The target is the sulfur carrier subunit of molybdopterin synthase from Pseudomonadota: MIRILYFASLRERLGSDGETVSDAPGSVAALRAALAARGGDWQQAFAGDQRVLVAVNQEMADDASLLKDGDEVGFFPPVTGG

The starting binder is an antibody Fv: VH: EVQLVESGGGLVQPGGSLRLSCAASGFTLSGYDIHWVRQAPGKGLEWVASIRSSIDATYYADSVKGRFTISADTSKNTAYLQMNSLRAEDTAVYYCARLPILFYPDYDENNAYWGQGTLVTVSS VL: DIQMTQSPSSLSASVGDRVTITCRASQSINNYVAWYQQKPGKAPKLLIYSTSNLQSGVPSRFSGSRSGTDFTLTISSLQPEDFATYYCQQDYKGLVTFGQGTKVEIK

The predicted pose of the binder on its target:
Amino acid sequence: MIRILYFASLRERLGSDGETVSDAPGSVAALRAALAARGGDWQQAFAGDQRVLVAVNQEMADDASLLKDGDEVGFFPPVTGG
Amino acid sequence: EVQLVESGGGLVQPGGSLRLSCAASGFTLSGYDIHWVRQAPGKGLEWVASIRSSIDATYYADSVKGRFTISADTSKNTAYLQMNSLRAEDTAVYYCARLPILFYPDYDENNAYWGQGTLVTVSS
Amino acid sequence: DIQMTQSPSSLSASVGDRVTITCRASQSINNYVAWYQQKPGKAPKLLIYSTSNLQSGVPSRFSGSRSGTDFTLTISSLQPEDFATYYCQQDYKGLVTFGQGTKVEIK
Repeated sequence: MIRILYFASLRERLGSDGETVSDAPGSVAALRAALAARGGDWQQAFAGDQRVLVAVNQEMADDASLLKDGDEVGFFPPVTGG
Repeated sequence: EVQLVESGGGLVQPGGSLRLSCAASGFTLSGYDIHWVRQAPGKGLEWVASIRSSIDATYYADSVKGRFTISADTSKNTAYLQMNSLRAEDTAVYYCARLPILFYPDYDENNAYWGQGTLVTVSS
Repeated sequence: DIQMTQSPSSLSASVGDRVTITCRASQSINNYVAWYQQKPGKAPKLLIYSTSNLQSGVPSRFSGSRSGTDFTLTISSLQPEDFATYYCQQDYKGLVTFGQGTKVEIK
């Protein structure tokens, strides 16, 4: 079971503050793909042009990061250069 | 404007119970970690508990585990601290706070907000 | 629990002095330290977050640094409004700990 948190404007874009996923994907990359596969706002948020940032267990992470049961995953809107 | 307002403090006997409230305004409570921090008279700050209500994640200091329960009602934008089996050493001003995310320094919403505090006195 | 050992517990200083306050973490905690100022009867005020990031509206005479598990708050030239109690705070792995505090008094 993975707990997901959505932060800042990403919460409004997705209409969600967070959720629990019962099947733990093997990696952040797999989780992104699963979320994007929902289509609509999810596909737009997690599609390749948008660099939604990720943290795992309150440390900034990347797509190669492995996920296990009990992990917390936070997603943040992209950091813009201005 | 972001505000946190604590209420529910008062005088209570040892072994008694009290529930504190933290009413949030100017932001949606469920999107943030909310903390209770206490300060005994003339003493330093002591973290008590925190909640991330969007995923029902709760954390407690060892000194209060099993006696205190943090919760939130997102429909009222309010966090609560249920304090049971109170002891004299629980006497303190209790603050509700939204603290910065320290693992992500570039986060745009990285501010701290504290309420005014509510006094809990545990005395016979 | 991660302990934050703060020193000194108090100090006396004059306006214009350089003041240094140190917190030592009981283990490695990355840069996950914040510094707060508290005046009597008031809630704490954030000065520094993530070791060295100055909060908006805080004067540039405040700075933060790290060496290993030692974290330092520096006030480069103490002003009359800086007489207060200062706390460090860590939140590594979701558990929060404050240092014991340092009271800065007028000499």

The site is a face of the target's β-sheet with its adjoining loops. The target's Leu5, Phe7, Ala55 and Phe76 form a hydrophobic patch, bordered by Arg3 and Glu72, by Arg11 and Asp17, and by a loop carrying Gln58, Glu59 and Met60. At the start, heavy-chain CDR-H3 lays Phe103, Tyr104 and Tyr107 across the patch, CDR-H2 meets the target's Arg3, Leu5 and Glu72, and the light chain reaches its Glu59.

Residues are numbered sequentially along each chain, not by an antibody scheme. Every structure here is a prediction, and every effect on binding comes from scoring the predicted interface, not from an experiment.

Step 1 changes heavy-chain isoleucine 101 to leucine, in CDR-H3, and is predicted to be neutral. Either isomer rests against the target's Phe7, which suggests that the position of the branch matters little. The starting design remains the baseline.

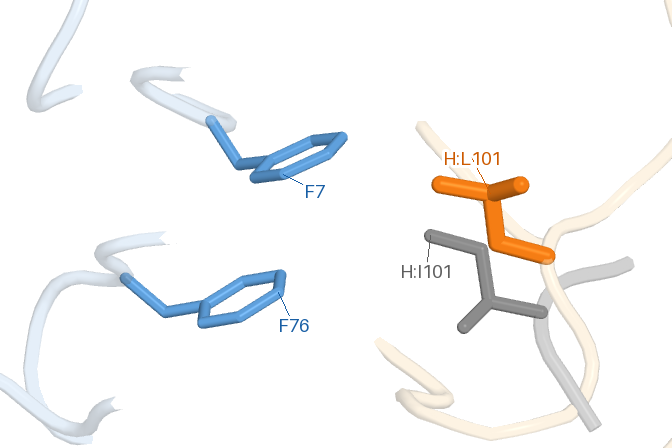
Heavy-chain isoleucine 101 to leucine, with the old side chain in gray, the new one in orange, and the target's Phe7 and Phe76 in blue. The close-ups each come from a single predicted structure, whose polar contacts are dashed; the text follows the consensus of the predictions, so the two can differ.

Step 2 pairs heavy-chain isoleucine 55 to threonine with tyrosine 59 to lysine, both in CDR-H2. Predicted binding is about the same, and neither is kept. The smaller threonine holds on to the target's Arg3 but loses Leu5 and Glu72, while the lysine gives up tyrosine's hydrogen bond to Glu72 and only grazes Gln58. The contacts do not explain why these losses are tolerated.

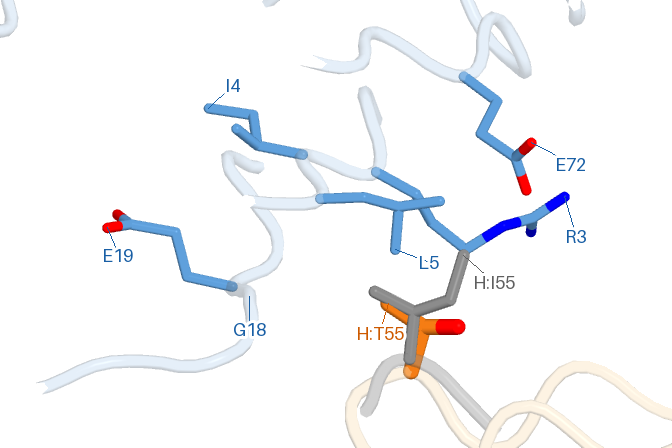
Heavy-chain isoleucine 55 to threonine, among target residues including Arg3, Leu5 and Glu72.

Step 3, light-chain tyrosine 92 to arginine in CDR-L3, is level with the baseline by the score and is set aside. Where tyrosine brushed the target's Glu59, arginine forms a salt bridge, and light-chain Tyr32 adds a hydrogen bond. However, light-chain Lys93 loses its own bridge to that glutamate, so one ion pair may simply replace another.

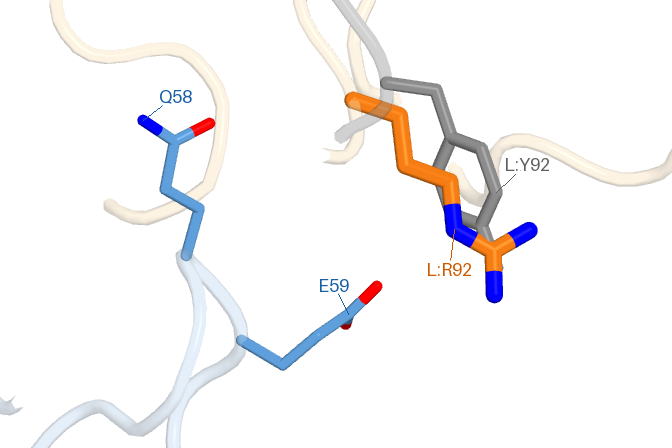
Light-chain tyrosine 92 to arginine, beside the target's Gln58 and Glu59.

In step 4, light-chain asparagine 30 to lysine, in CDR-L1, is expected neither to help nor to hurt, so the baseline stands. Asparagine has no stable contact, whereas lysine forms a salt bridge with the target's Glu59. Surface ion pairs often yield little because both partners must shed water, which may apply here.

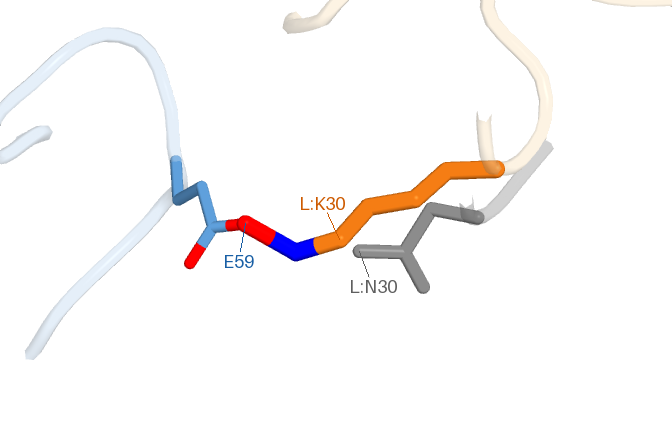
Light-chain asparagine 30 to lysine, with the target's Glu59.

Step 5 takes heavy-chain alanine 57 to proline, in CDR-H2, with no predicted change in binding. Both residues just skim the target's Arg3. Hydrogen bonds rearrange nearby: heavy-chain Thr28, Gly31 and Ser54 gain them to the target's Glu12, Ala8 and Asp17, respectively, while heavy-chain Ser30 loses its bond to Asp17 and some packing disappears. Gains and losses perhaps cancel, and alanine stays.

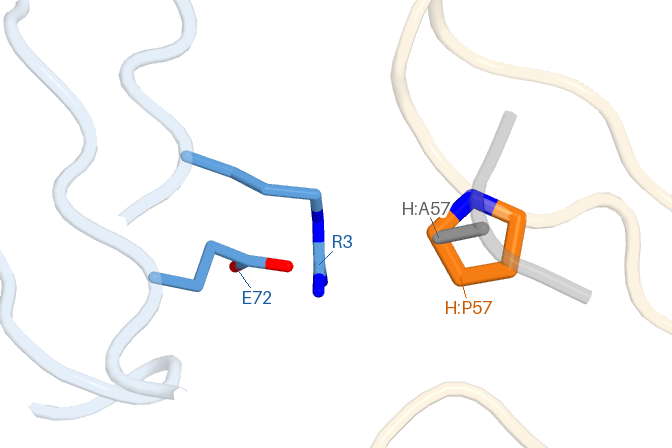
Heavy-chain alanine 57 to proline, near the target's Arg3 and Glu72.

Step 6 combines light-chain aspartate 91 to serine and lysine 93 to arginine. This CDR-L3 pair is predicted to be neutral and is not retained. Position 91 stays at the fringe of the target's Gln58, while the arginine exchanges lysine's salt bridge to Glu59 for glancing contact with the target's Asn57 and Gln58. That particular bridge therefore looks dispensable.

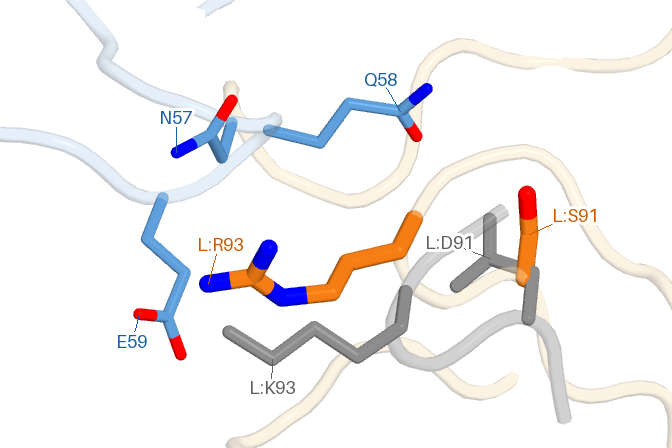
Light-chain aspartate 91 to serine and lysine 93 to arginine, with the target's Asn57, Gln58 and Glu59.

Step 7 combines heavy-chain aspartate 33 to asparagine, in CDR-H1, and asparagine 110 to aspartate, in CDR-H3. The result is expected to be a stronger binder and becomes the baseline. Neither position makes a lasting contact with the target, before or after.

The changes appear elsewhere. Heavy-chain Tyr104 settles against the target's Leu5 and Phe7, as heavy-chain Ile101 leaves Phe7 and some contacts with the target's Asp17 lapse. Heavy-chain Arg52 also approaches the like-charged Arg11 of the target, which is normally unfavorable. Relocating a negative charge may let CDR-H3 seat Tyr104 better, but this is an inference, and neither substitution can be credited alone.

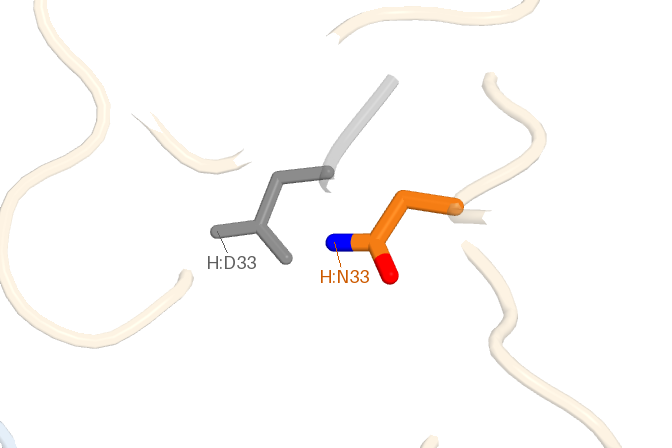
Heavy-chain aspartate 33 to asparagine, with no target residue close enough to draw.

Step 8, light-chain tyrosine 92 to phenylalanine, leaves predicted binding unchanged and is not adopted. Tyrosine lightly touches the target's Gln58 and Glu59, and phenylalanine only Gln58. The hydroxyl seems to contribute little.

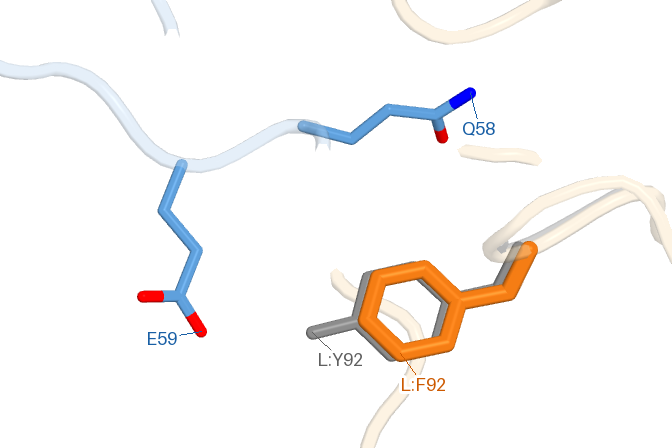
Light-chain tyrosine 92 to phenylalanine, beside the target's Gln58 and Glu59.

Step 9 changes heavy-chain phenylalanine 103 to tyrosine and aspartate 106 to glutamine. Together they are predicted to weaken binding, and both are dropped. Phe103 lies against the target's Ala55, Gln58 and Glu59, but tyrosine keeps only Gln58. Asp106 forms a salt bridge with the target's Arg11, whereas uncharged glutamine finds no regular partner. A poorly accommodated hydroxyl, the missing charge, or both could be responsible.

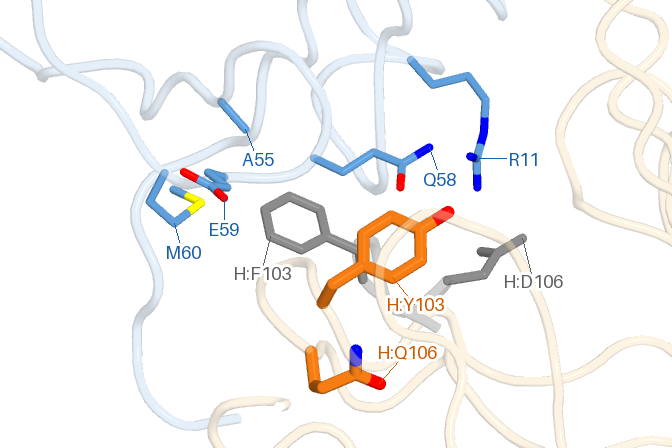
Heavy-chain phenylalanine 103 to tyrosine and aspartate 106 to glutamine, with target residues including Arg11, Ala55, Gln58 and Glu59.

In step 10, light-chain tyrosine 92 to glycine is expected to hurt, so tyrosine stays. A faint contact with the target's Glu59 disappears, and heavy-chain Tyr104 comes away from the target's Leu5. Since phenylalanine is tolerated, a substantial side chain here may support the neighboring loops, whereas glycine removes that bulk and loosens the backbone.

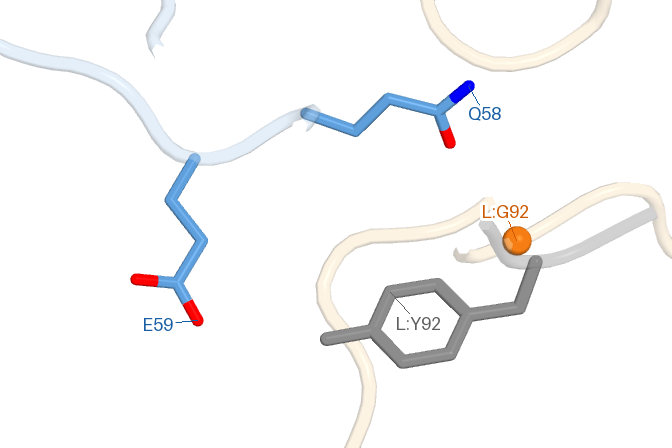
Light-chain tyrosine 92 to glycine, beside the target's Gln58 and Glu59.

Step 11 repeats light-chain tyrosine 92 to arginine. It is predicted to be beneficial and joins the baseline. In place of tyrosine's marginal contacts, arginine lies along the target's Gln58 and hydrogen bonds to its backbone, while heavy-chain Pro105 gains contact with the target's Phe76. A long side chain tipped with hydrogen bond donors plausibly suits this polar loop.

The same substitution is neutral in step 3, and the two backgrounds differ only by the heavy-chain pair from step 7. An outcome thus depends on the surrounding design, even on the other chain.

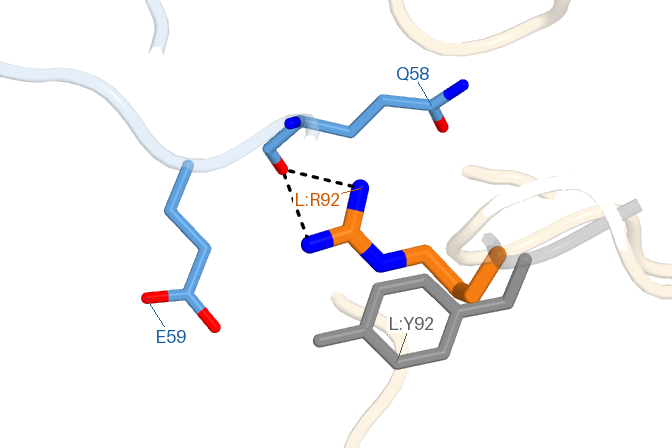
Light-chain tyrosine 92 to arginine, with the target's Gln58 and Glu59.

Step 12 joins heavy-chain glycine 31 to valine, in CDR-H1, with tyrosine 107 to lysine, in CDR-H3. The variant is far inferior by the score and is discarded. Valine presses on the target's Asp17, which glycine only grazed, but lysine loses tyrosine's contact with the target's Ala8. The whole antibody shifts, and CDR-H2 gives up packing against the target's Arg3, Gly18 and Glu19. Either bulk at 31 or the exchange of a ring for a positive charge at 107 could cause the displacement.

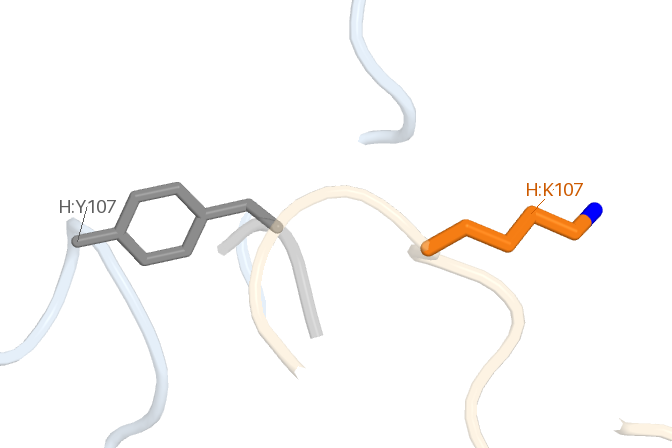
Heavy-chain tyrosine 107 to lysine, with the old binder laid onto the new pose and no target residue close enough to draw.

Step 13 makes light-chain lysine 93 to arginine on its own, and the prediction is neutral. Lysine by now only brushes the target's Gln58, and arginine makes no persistent contact, so little seems to be at stake. Lysine remains.

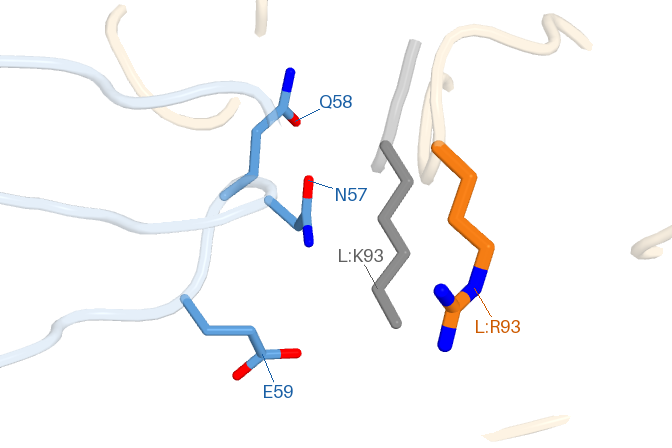
Light-chain lysine 93 to arginine, near the target's Asn57, Gln58 and Glu59.

Step 14, heavy-chain glutamate 109 to tyrosine in CDR-H3, is predicted to strengthen binding and is carried forward. The glutamate has no settled partner in the baseline, whereas tyrosine rests on the target's Phe7. An aromatic ring can cover this nonpolar surface as a carboxylate cannot, which probably accounts for part of the gain. Heavy-chain Arg52 also engages the target's Asp17, through a salt bridge and a hydrogen bond to its backbone.

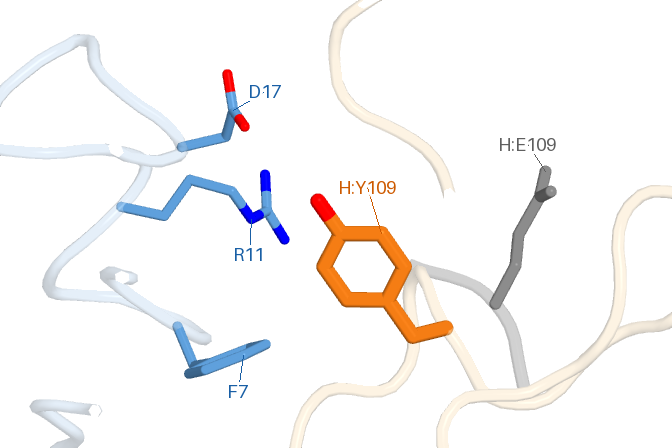
Heavy-chain glutamate 109 to tyrosine, with the old binder laid onto the new pose, near the target's Phe7, Arg11 and Asp17.

Step 15 changes heavy-chain glycine 31 to tyrosine and phenylalanine 103 to isoleucine. This design is expected to be a much weaker binder and is not kept. Tyr31 loses glycine's slight contact with the target's Asp17. Ile103 retains the target's Gln58 and Glu59 but trades Ala55 for Met60, and CDR-H2 loses hydrogen bonds to the target's Arg3 and Asp17. Removing the ring from Ala55 is a plausible cause, although replacing Gly31 may also contribute.

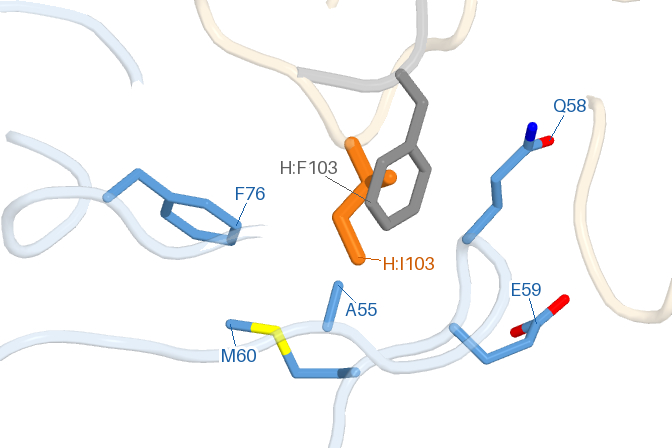
Heavy-chain phenylalanine 103 to isoleucine, with the target's Ala55, Gln58, Glu59, Met60 and Phe76.

Step 16 brings together heavy-chain arginine 52 to lysine and tyrosine 104 to serine. The pair is predicted to be strongly deleterious, and the baseline holds. Tyr104 spans the target's Leu5, Phe7, Gln58, Glu72, Gly74 and Phe76 and hydrogen bonds to Glu72; the small serine reaches only Phe76. Lys52 abandons arginine's contacts with the target's Leu5 and Asp17 to pair with Glu72, and the antibody moves on the site. Losing the central ring likely matters, but the two effects cannot be separated.

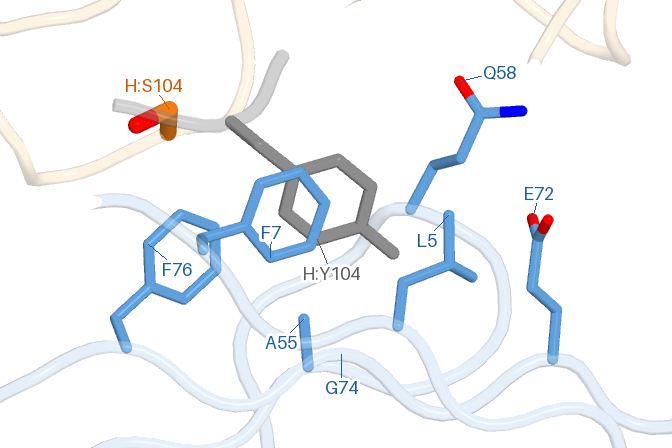
Heavy-chain tyrosine 104 to serine, among target residues including Leu5, Phe7, Glu72 and Phe76.

In step 17, heavy-chain phenylalanine 103 to glutamate is expected to hurt greatly and is rejected. The variant cannot be placed reliably on the target, so its contacts are unknown. Presumably a carboxylate is ill suited to the ring's place between the target's nonpolar Ala55 and acidic Glu59.

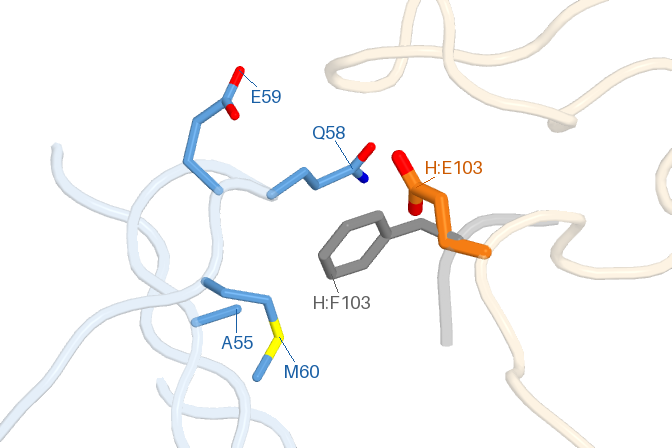
Heavy-chain phenylalanine 103 to glutamate, laid onto the earlier design's pose, with the target's Ala55, Gln58, Glu59 and Met60.

Step 18, heavy-chain phenylalanine 103 to leucine, is predicted to weaken binding sharply, so phenylalanine stays. Leucine keeps the target's Gln58 but loses Ala55 and Glu59. Neighboring heavy-chain Tyr104 picks up Ala55 while letting go of the target's Leu5 and Gln58. Hydrophobicity alone appears insufficient: the flat ring may both fill its own space and keep Tyr104 in position.

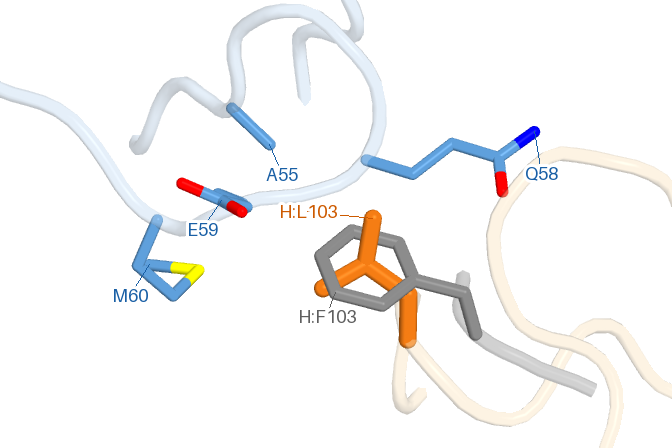
Heavy-chain phenylalanine 103 to leucine, with the target's Ala55, Gln58, Glu59 and Met60.

The best design is the baseline from step 14. It carries heavy-chain aspartate 33 to asparagine, glutamate 109 to tyrosine and asparagine 110 to aspartate, plus light-chain tyrosine 92 to arginine. Its interface is modelled with confidence, and it is expected to be a far stronger binder than the starting design.

Its sequence is: VH: EVQLVESGGGLVQPGGSLRLSCAASGFTLSGYNIHWVRQAPGKGLEWVASIRSSIDATYYADSVKGRFTISADTSKNTAYLQMNSLRAEDTAVYYCARLPILFYPDYDYDNAYWGQGTLVTVSS VL: DIQMTQSPSSLSASVGDRVTITCRASQSINNYVAWYQQKPGKAPKLLIYSTSNLQSGVPSRFSGSRSGTDFTLTISSLQPEDFATYYCQQDRKGLVTFGQGTKVEIK

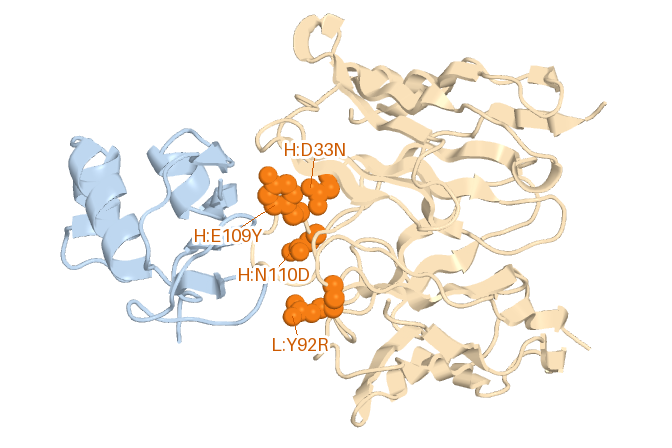
The whole final complex, with the target in pale blue, the binder in pale orange, and side chains that differ from the start as orange spheres.

Against this target, the predictions favor aromatic CDR-H3 side chains over the hydrophobic patch. Heavy-chain Phe103 fits against the target's Ala55 and the adjoining loop, heavy-chain Tyr104 covers the target's Leu5, Phe7 and Phe76 while bonding to Glu72, and heavy-chain Tyr109 adds cover on Phe7. The pair of heavy-chain Asn33 and Asp110 is favored too, apparently acting indirectly.

Around the rim, the favored design offers complementary polar groups. Heavy-chain Asp106 and Asp108 pair with the target's Arg11, heavy-chain Arg52 and Ser54 engage its Asp17, and heavy-chain Ile55 and Asp56 make backbone hydrogen bonds to its Arg3. Light-chain Arg92 hydrogen bonds to the target's Gln58 and forms a salt bridge with its Glu59, though simply adding a bridge to that glutamate brings no predicted gain in steps 3 and 4.

The predictions argue most directly against leucine or glutamate at heavy-chain 103 and glycine at light-chain 92. They also caution against enlarging heavy-chain Gly31 or replacing heavy-chain Arg52, Tyr104, Asp106 or Tyr107, with less certainty because each of those changes is seen only alongside another substitution.